Student: A phenylalanine sits on a target helix among polar neighbours, with loops nearby. Which protein is this, and where do we start?

Tutor: It is large ribosomal subunit protein bL9 from Candidatus Liptonbacteria, or possibly one domain of it. All structures and binding effects here are computed, with no experimental measurements behind them.

Student: The target sequence is: MRVLLVRDVPGVGKKNEVRTVPDGYGRNFLIPQGLARMATEGVVRETSMRHDQEEKRREELLLAHRAAAERLKGMKLSLEVKAGEKGEVWSPVGAKDIAKALAGKGLGNIEVKLERPLKQLGAHRVTVDFGLGVTCSLSVELTPS

The starting binder, a 70-residue minibinder that receives all the substitutions, is: SEKELDRVLYFPHKVFKAMDKAKDPLAFYRRNKRKARKLMKEVKDNPEARKHLRALLNYLDFQEEKVLAQ

How do they meet?

Tutor: Binder helix 1 runs from target loop residues Arg7, Pro10 and Gly11 to the helix bearing Tyr25 and that phenylalanine, Phe29. Binder helix 3 meets target Asn28, Gln33 and Leu35. Each variant is compared with the running best, initially this design.

Student: Binder Asp6 forms a salt bridge with target Arg7 and touches Pro10, while binder Phe16 rests on target Gly24, Tyr25, Asn28 and Phe29. Is Asp6 to Asn with Phe16 to Met predicted to be deleterious?

Tutor: Yes, severely. No reliable complex emerges. A charge and an aromatic ring disappear together, so neither can be blamed yet.

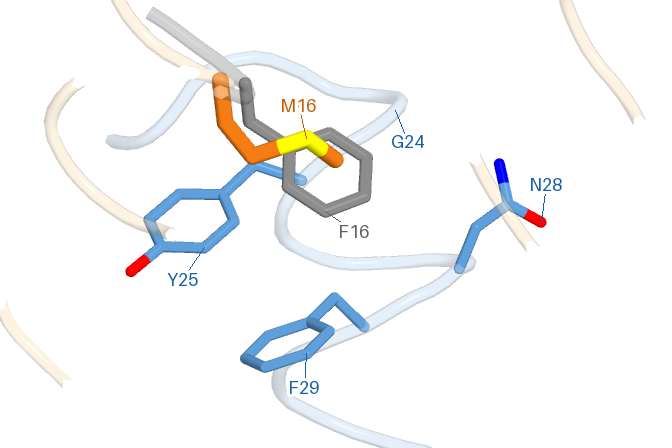
Phe16 to Met beside target Gly24, Tyr25, Asn28 and Phe29, with the old side chain gray, the new one orange and target residues blue. Here and below, any dashes link polar atoms that lie close in one sampled model; the text goes by what most predictions agree on, which may be fewer bonds.

Student: Binder Glu2 also pairs with target Arg7, and binder His52 hydrogen-bonds to target Gln33 and touches Leu35. Does changing both to Trp improve predicted binding?

Tutor: No, it makes it far worse, leaving the placement uncertain. Lost polar contacts or added bulk could be responsible.

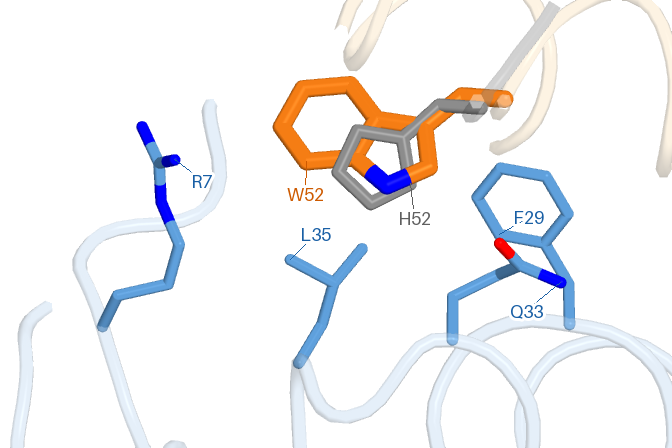
His52 to Trp, with target Arg7, Phe29, Gln33 and Leu35.

Student: Binder Tyr59 lies against target Asn28 and hydrogen-bonds to it. Is Tyr59 to Trp expected to increase affinity?

Tutor: No; a decrease is expected. Trp still touches Asn28, without the hydrogen bond. Its larger ring may fit poorly there.

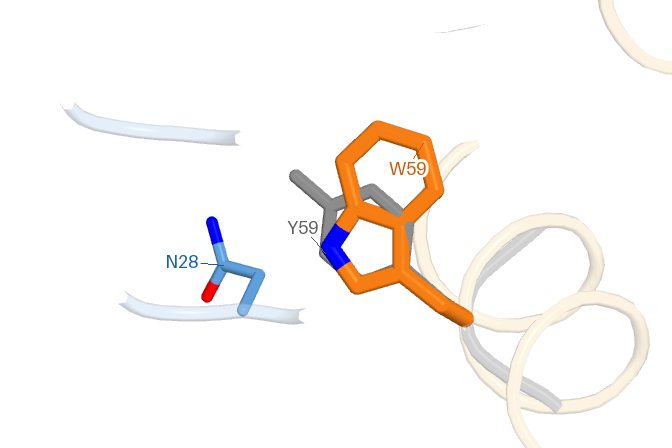
Tyr59 to Trp beside target Asn28.

Student: Lys17, on binder helix 1, has no lasting target contact. Tell me whether Lys17 to Met gains or loses predicted affinity.

Tutor: It gains, and becomes the running best. Met17 reaches target Pro22 and Tyr25, whose rings probably suit a flexible nonpolar chain better than a charged one.

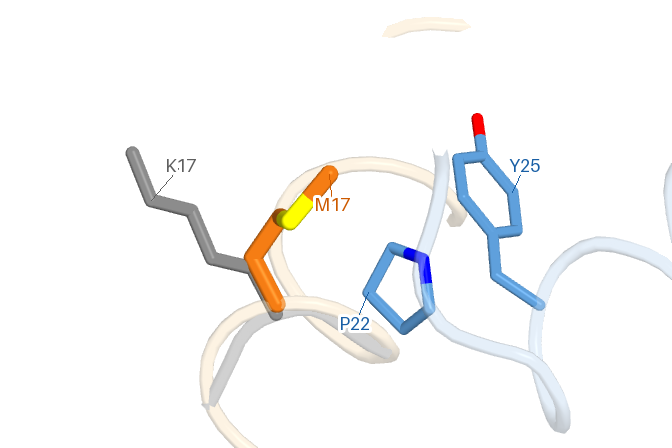
Lys17 to Met beside target Pro22 and Tyr25.

Student: Here binder Phe16 covers target Gly24, Tyr25 and Phe29, and Asp6 still holds Arg7. Is Asp6 to Asn with Phe16 to Met deleterious in this model?

Tutor: Yes, very. Asn6 hydrogen-bonds to target Arg7, and Met16 keeps Tyr25 and Phe29 but loses Gly24. Binder His13 gains a hydrogen bond to target Tyr25, while binder Tyr10 leaves Gly11, suggesting that helix 1 shifts.

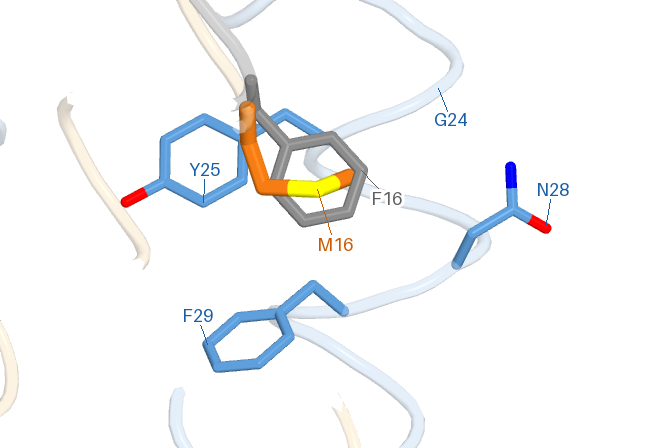
Phe16 to Met, with target Gly24, Tyr25, Asn28 and Phe29.

Student: Binder Pro12 touches target Phe29, and Tyr59 bonds to Asn28. Does Pro12 to Phe with Tyr59 to His improve modelled binding?

Tutor: No, it becomes far worse. Both keep their partners, though the hydrogen bond goes. Phe12 might crowd target Phe29, but the effects cannot be separated.

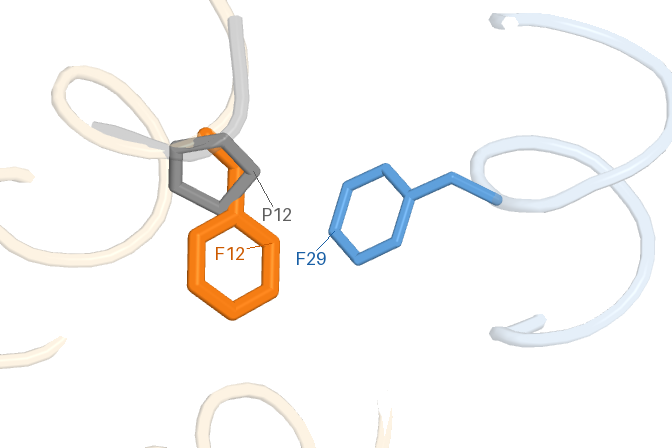
Pro12 to Phe beside target Phe29.

Student: Is Asp6 to Asn alone, at the contact with target Arg7 and Pro10, expected to increase affinity?

Tutor: No; essentially no change is expected, so the running best stays. A hydrogen bond replaces the salt bridge and Pro10 remains in contact. The charge seems dispensable, which casts suspicion on Met16 in the earlier pair.

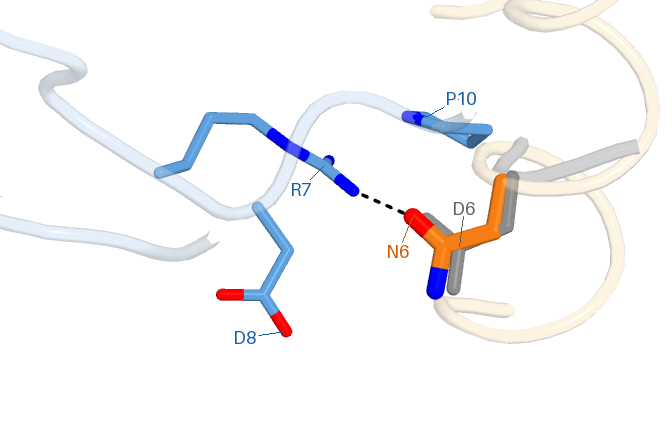
Asp6 to Asn near target Arg7, Asp8 and Pro10.

Student: Asp45 sits in a binder loop without steady target contact. Tell me whether Asp45 to Gly gains or loses predicted affinity.

Tutor: Neither; it is about unchanged and is not kept. Gly45 also stays clear of the target, which probably explains the indifference.

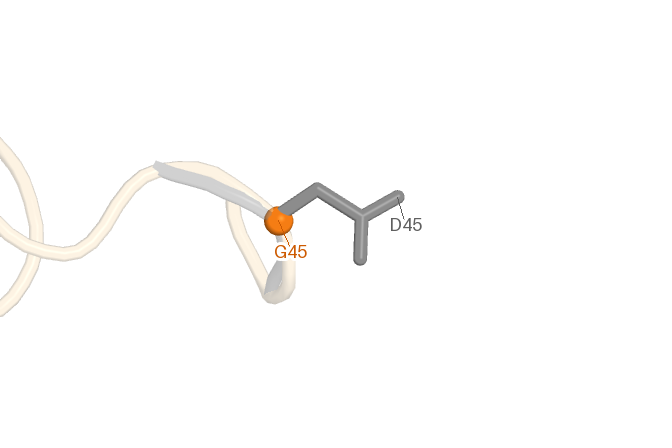
Asp45 to Gly, with no target residue close enough to draw.

Student: Take Asp6 to Ser, facing target Arg7 and Pro10, with Phe16 to Leu, over target Gly24, Tyr25 and Phe29. Is that predicted to be deleterious?

Tutor: Yes, strongly, and no dependable arrangement is found. Leu is hydrophobic but lacks a flat face, and Ser may be too short for Arg7. Either could matter.

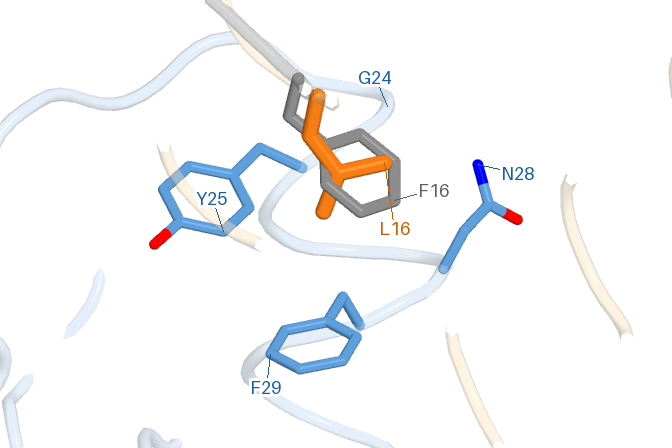
Phe16 to Leu laid onto the earlier design's pose, with target Gly24, Tyr25, Asn28 and Phe29.

Student: Does Phe16 to Met by itself, on that same target patch, improve predicted binding?

Tutor: No, it makes it far worse. Again the target Gly24 contact goes, binder Tyr10 leaves Gly11, and binder His13 bonds to Tyr25. This substitution suffices to explain the loss with Asn6. Glycine has no side chain, so it probably leaves a shallow space that the Phe ring fills well.

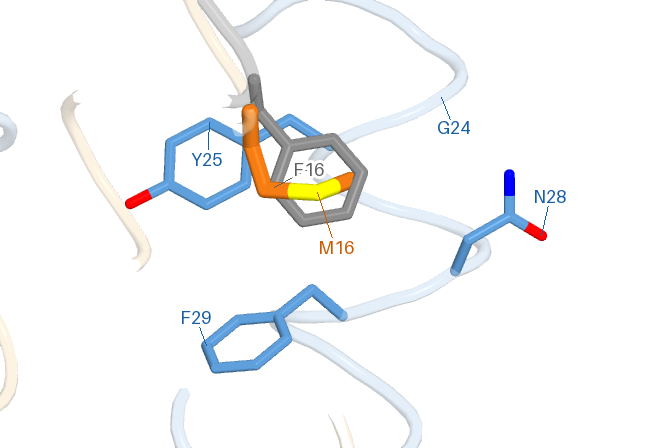
Phe16 to Met alone, beside target Gly24, Tyr25, Asn28 and Phe29.

Student: Is Phe16 to Thr, replacing the ring against target Gly24, Tyr25 and Phe29, expected to increase affinity?

Tutor: No; a large decrease is expected, with no trustworthy pose. A short, partly polar side chain presumably leaves the patch uncovered.

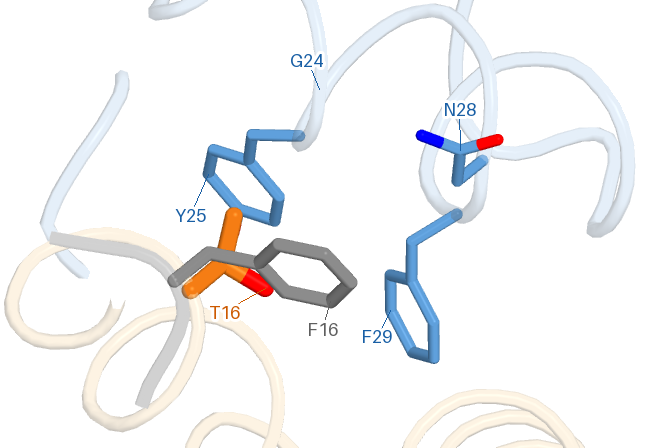
Phe16 to Thr laid onto the earlier design's pose, with target Gly24, Tyr25, Asn28 and Phe29.

Student: Binder Leu9 nestles against target Pro10, Phe29 and Leu35. Tell me whether Leu9 to Phe, with Asp6 to Asn beside Arg7, gains or loses predicted affinity.

Tutor: It loses heavily, and the complex is unresolved. Since Asn6 alone is neutral, Phe9 is the likely cause, perhaps too bulky between those target residues.

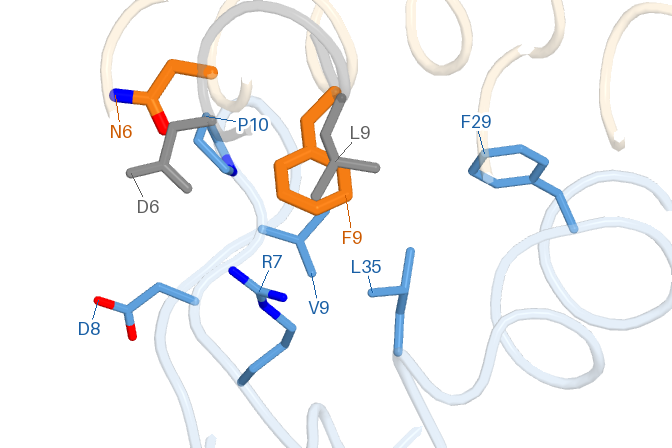
Leu9 to Phe and Asp6 to Asn, with target Arg7, Asp8, Val9, Pro10, Phe29 and Leu35.

Student: Binder Leu5 leans on target Arg7, and Phe16 on Gly24, Tyr25 and Phe29. Is Leu5 to Gln with Phe16 to Trp deleterious in the prediction?

Tutor: Yes, greatly; the binder finds no convincing position. Trp may overfill the patch, or Gln may cover the arginine's nonpolar stem poorly.

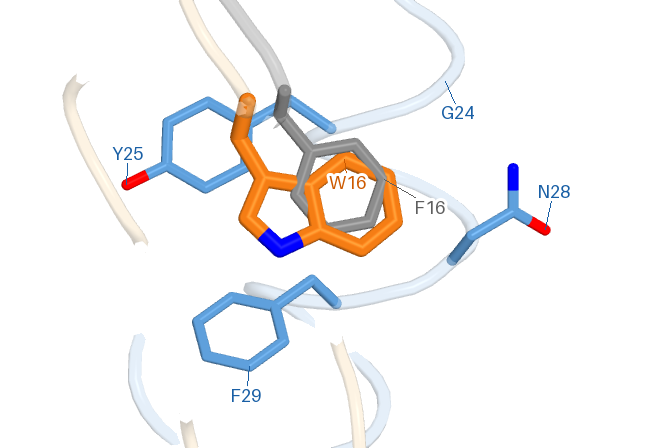
Phe16 to Trp, with target Gly24, Tyr25, Asn28 and Phe29.

Student: Does Asp6 to Asn with Tyr59 to Ile, at the polar contacts with target Arg7 and Asn28, improve computed binding?

Tutor: No, it's roughly neutral, and is not adopted. Asn6 hydrogen-bonds to Arg7. Ile59 touches target Asn28 and Phe29, and binder Ala55 also reaches Phe29, so nonpolar contact may offset the lost tyrosine bond.

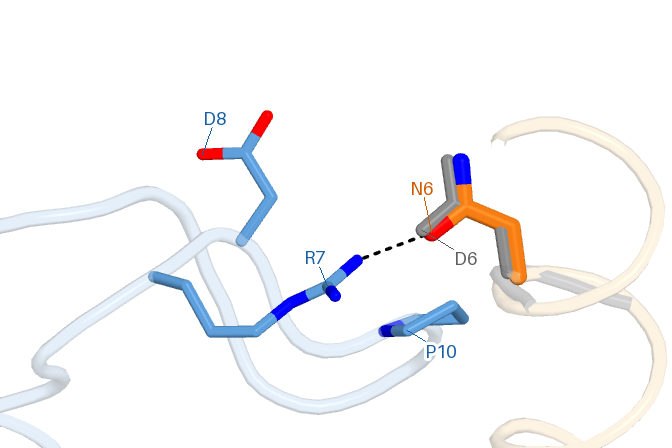
Asp6 to Asn, with target Arg7, Asp8 and Pro10.

Student: Binder Ala55 sits against target Gln33, and Asp6 against Arg7 and Pro10. Is Ala55 to Leu with Asp6 to Phe expected to increase affinity?

Tutor: No; a steep decrease is expected, without a credible pose. Both add bulk where small residues sit, and either might force the surfaces apart.

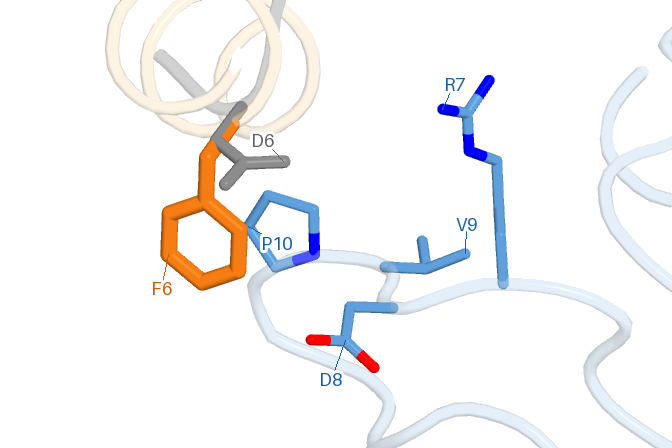
Asp6 to Phe near target Arg7, Asp8, Val9 and Pro10.

Student: Tell me whether Tyr59 to Ile alone, changing the partner of target Asn28, gains or loses predicted affinity.

Tutor: Neither, so Tyr59 stays. Ile again meets target Asn28 and Phe29. The hydrogen bond seems optional, making size the likelier problem with Trp59.

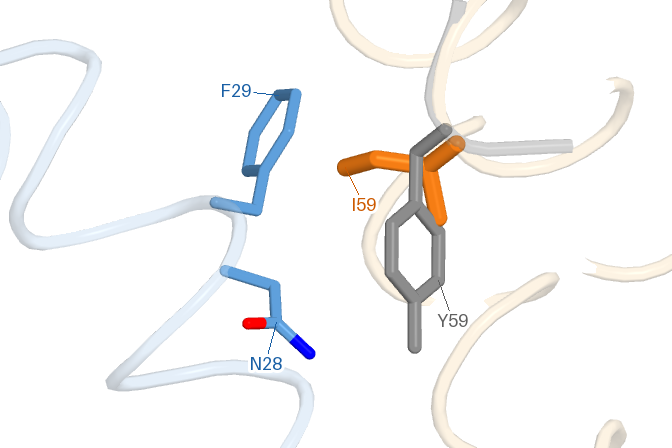
Tyr59 to Ile beside target Asn28 and Phe29.

Student: Binder Pro12 touches target Phe29, while Lys38, on binder helix 2, makes no steady target contact. Is Pro12 to Ile with Lys38 to Arg predicted to be deleterious?

Tutor: No; it is advantageous, and becomes the running best. Ile12 stays on target Phe29, which binder His52 and Ala55 now also touch. Binder His13 bonds to target Tyr25, and Leu9 leaves Leu35. Arg38 remains off the interface. Replacing proline may regularize helix 1, but neither substitution is tested alone.

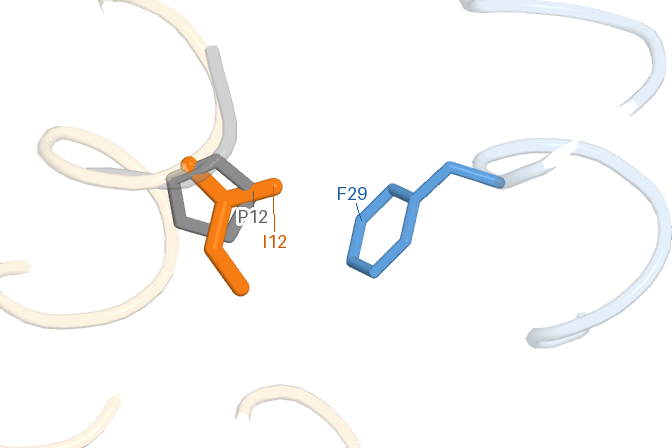
Pro12 to Ile beside target Phe29.

Student: Binder Ile12 and His52 now share target Phe29, with His52 also touching Leu35 and bonding to Gln33. Does Ile12 to Tyr with His52 to Asn improve predicted binding?

Tutor: No, it makes it far worse, with no well-defined complex. Tyr might crowd Phe29, while Asn might not span the histidine's partners.

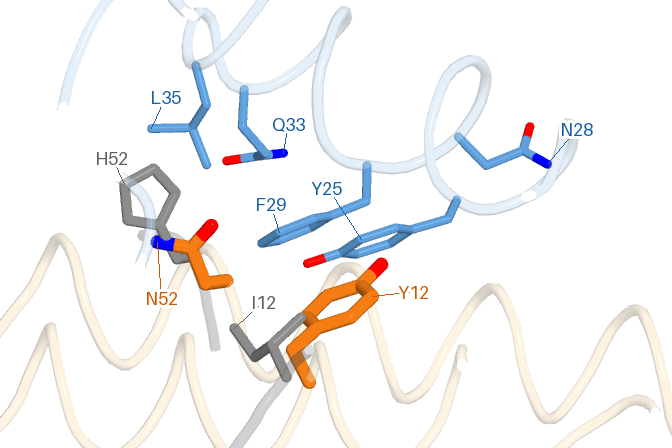
His52 to Asn and Ile12 to Tyr, with target Tyr25, Asn28, Phe29, Gln33 and Leu35.

Student: Binder Asp6 still pairs with target Arg7, and Tyr59 with Asn28. Is Asp6 to Asn with Tyr59 to Asp expected to increase affinity?

Tutor: No; little change is expected, and the running best stands. Asp59 hydrogen-bonds to target Asn28. Asn6 keeps only Pro10, but binder Glu48 forms a salt bridge with Arg7, possibly compensating.

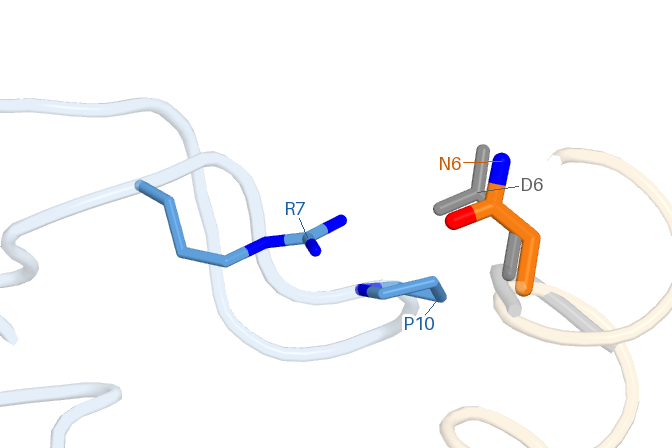
Asp6 to Asn beside target Arg7 and Pro10.

Student: Which design is best overall?

Tutor: The one carrying Lys17 to Met, Pro12 to Ile and Lys38 to Arg. It is predicted to bind far better than the start, with a confidently modelled interface.

Its sequence is: SEKELDRVLYFIHKVFMAMDKAKDPLAFYRRNKRKARRLMKEVKDNPEARKHLRALLNYLDFQEEKVLAQ

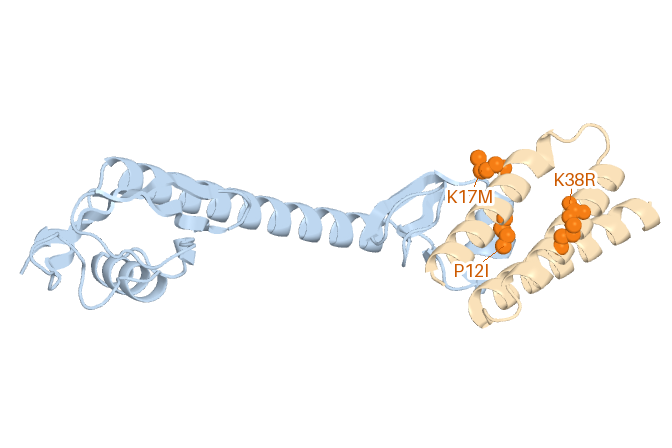
The whole final complex, with the target pale blue, the binder pale orange and side chains that differ from the start as orange spheres.

Student: What does this target want from a binder?

Tutor: The predictions favor close nonpolar coverage of target Tyr25 and Phe29. That means binder Phe16 over Gly24, Met17 against Pro22 and Tyr25, and aliphatic Leu9 and Ile12 on Phe29, although Ile12's benefit is seen only alongside Arg38. The best design also keeps His13 bonded to target Tyr25, His52 bonded to Gln33, and a small Ala55, none of them tested singly.

The polar edges look more forgiving. Binder position 6 accepts Asp or Asn near target Arg7, and position 59 accepts Tyr, Ile or, alongside Asn6, Asp near target Asn28.

The predictions argue against Met or Thr at binder position 16, Trp at 59 and probably Phe at 9. Aromatic replacements at 2, 6, 12 or 52 and Leu at 55 fare badly too, but only in pairs, so those warnings are less certain.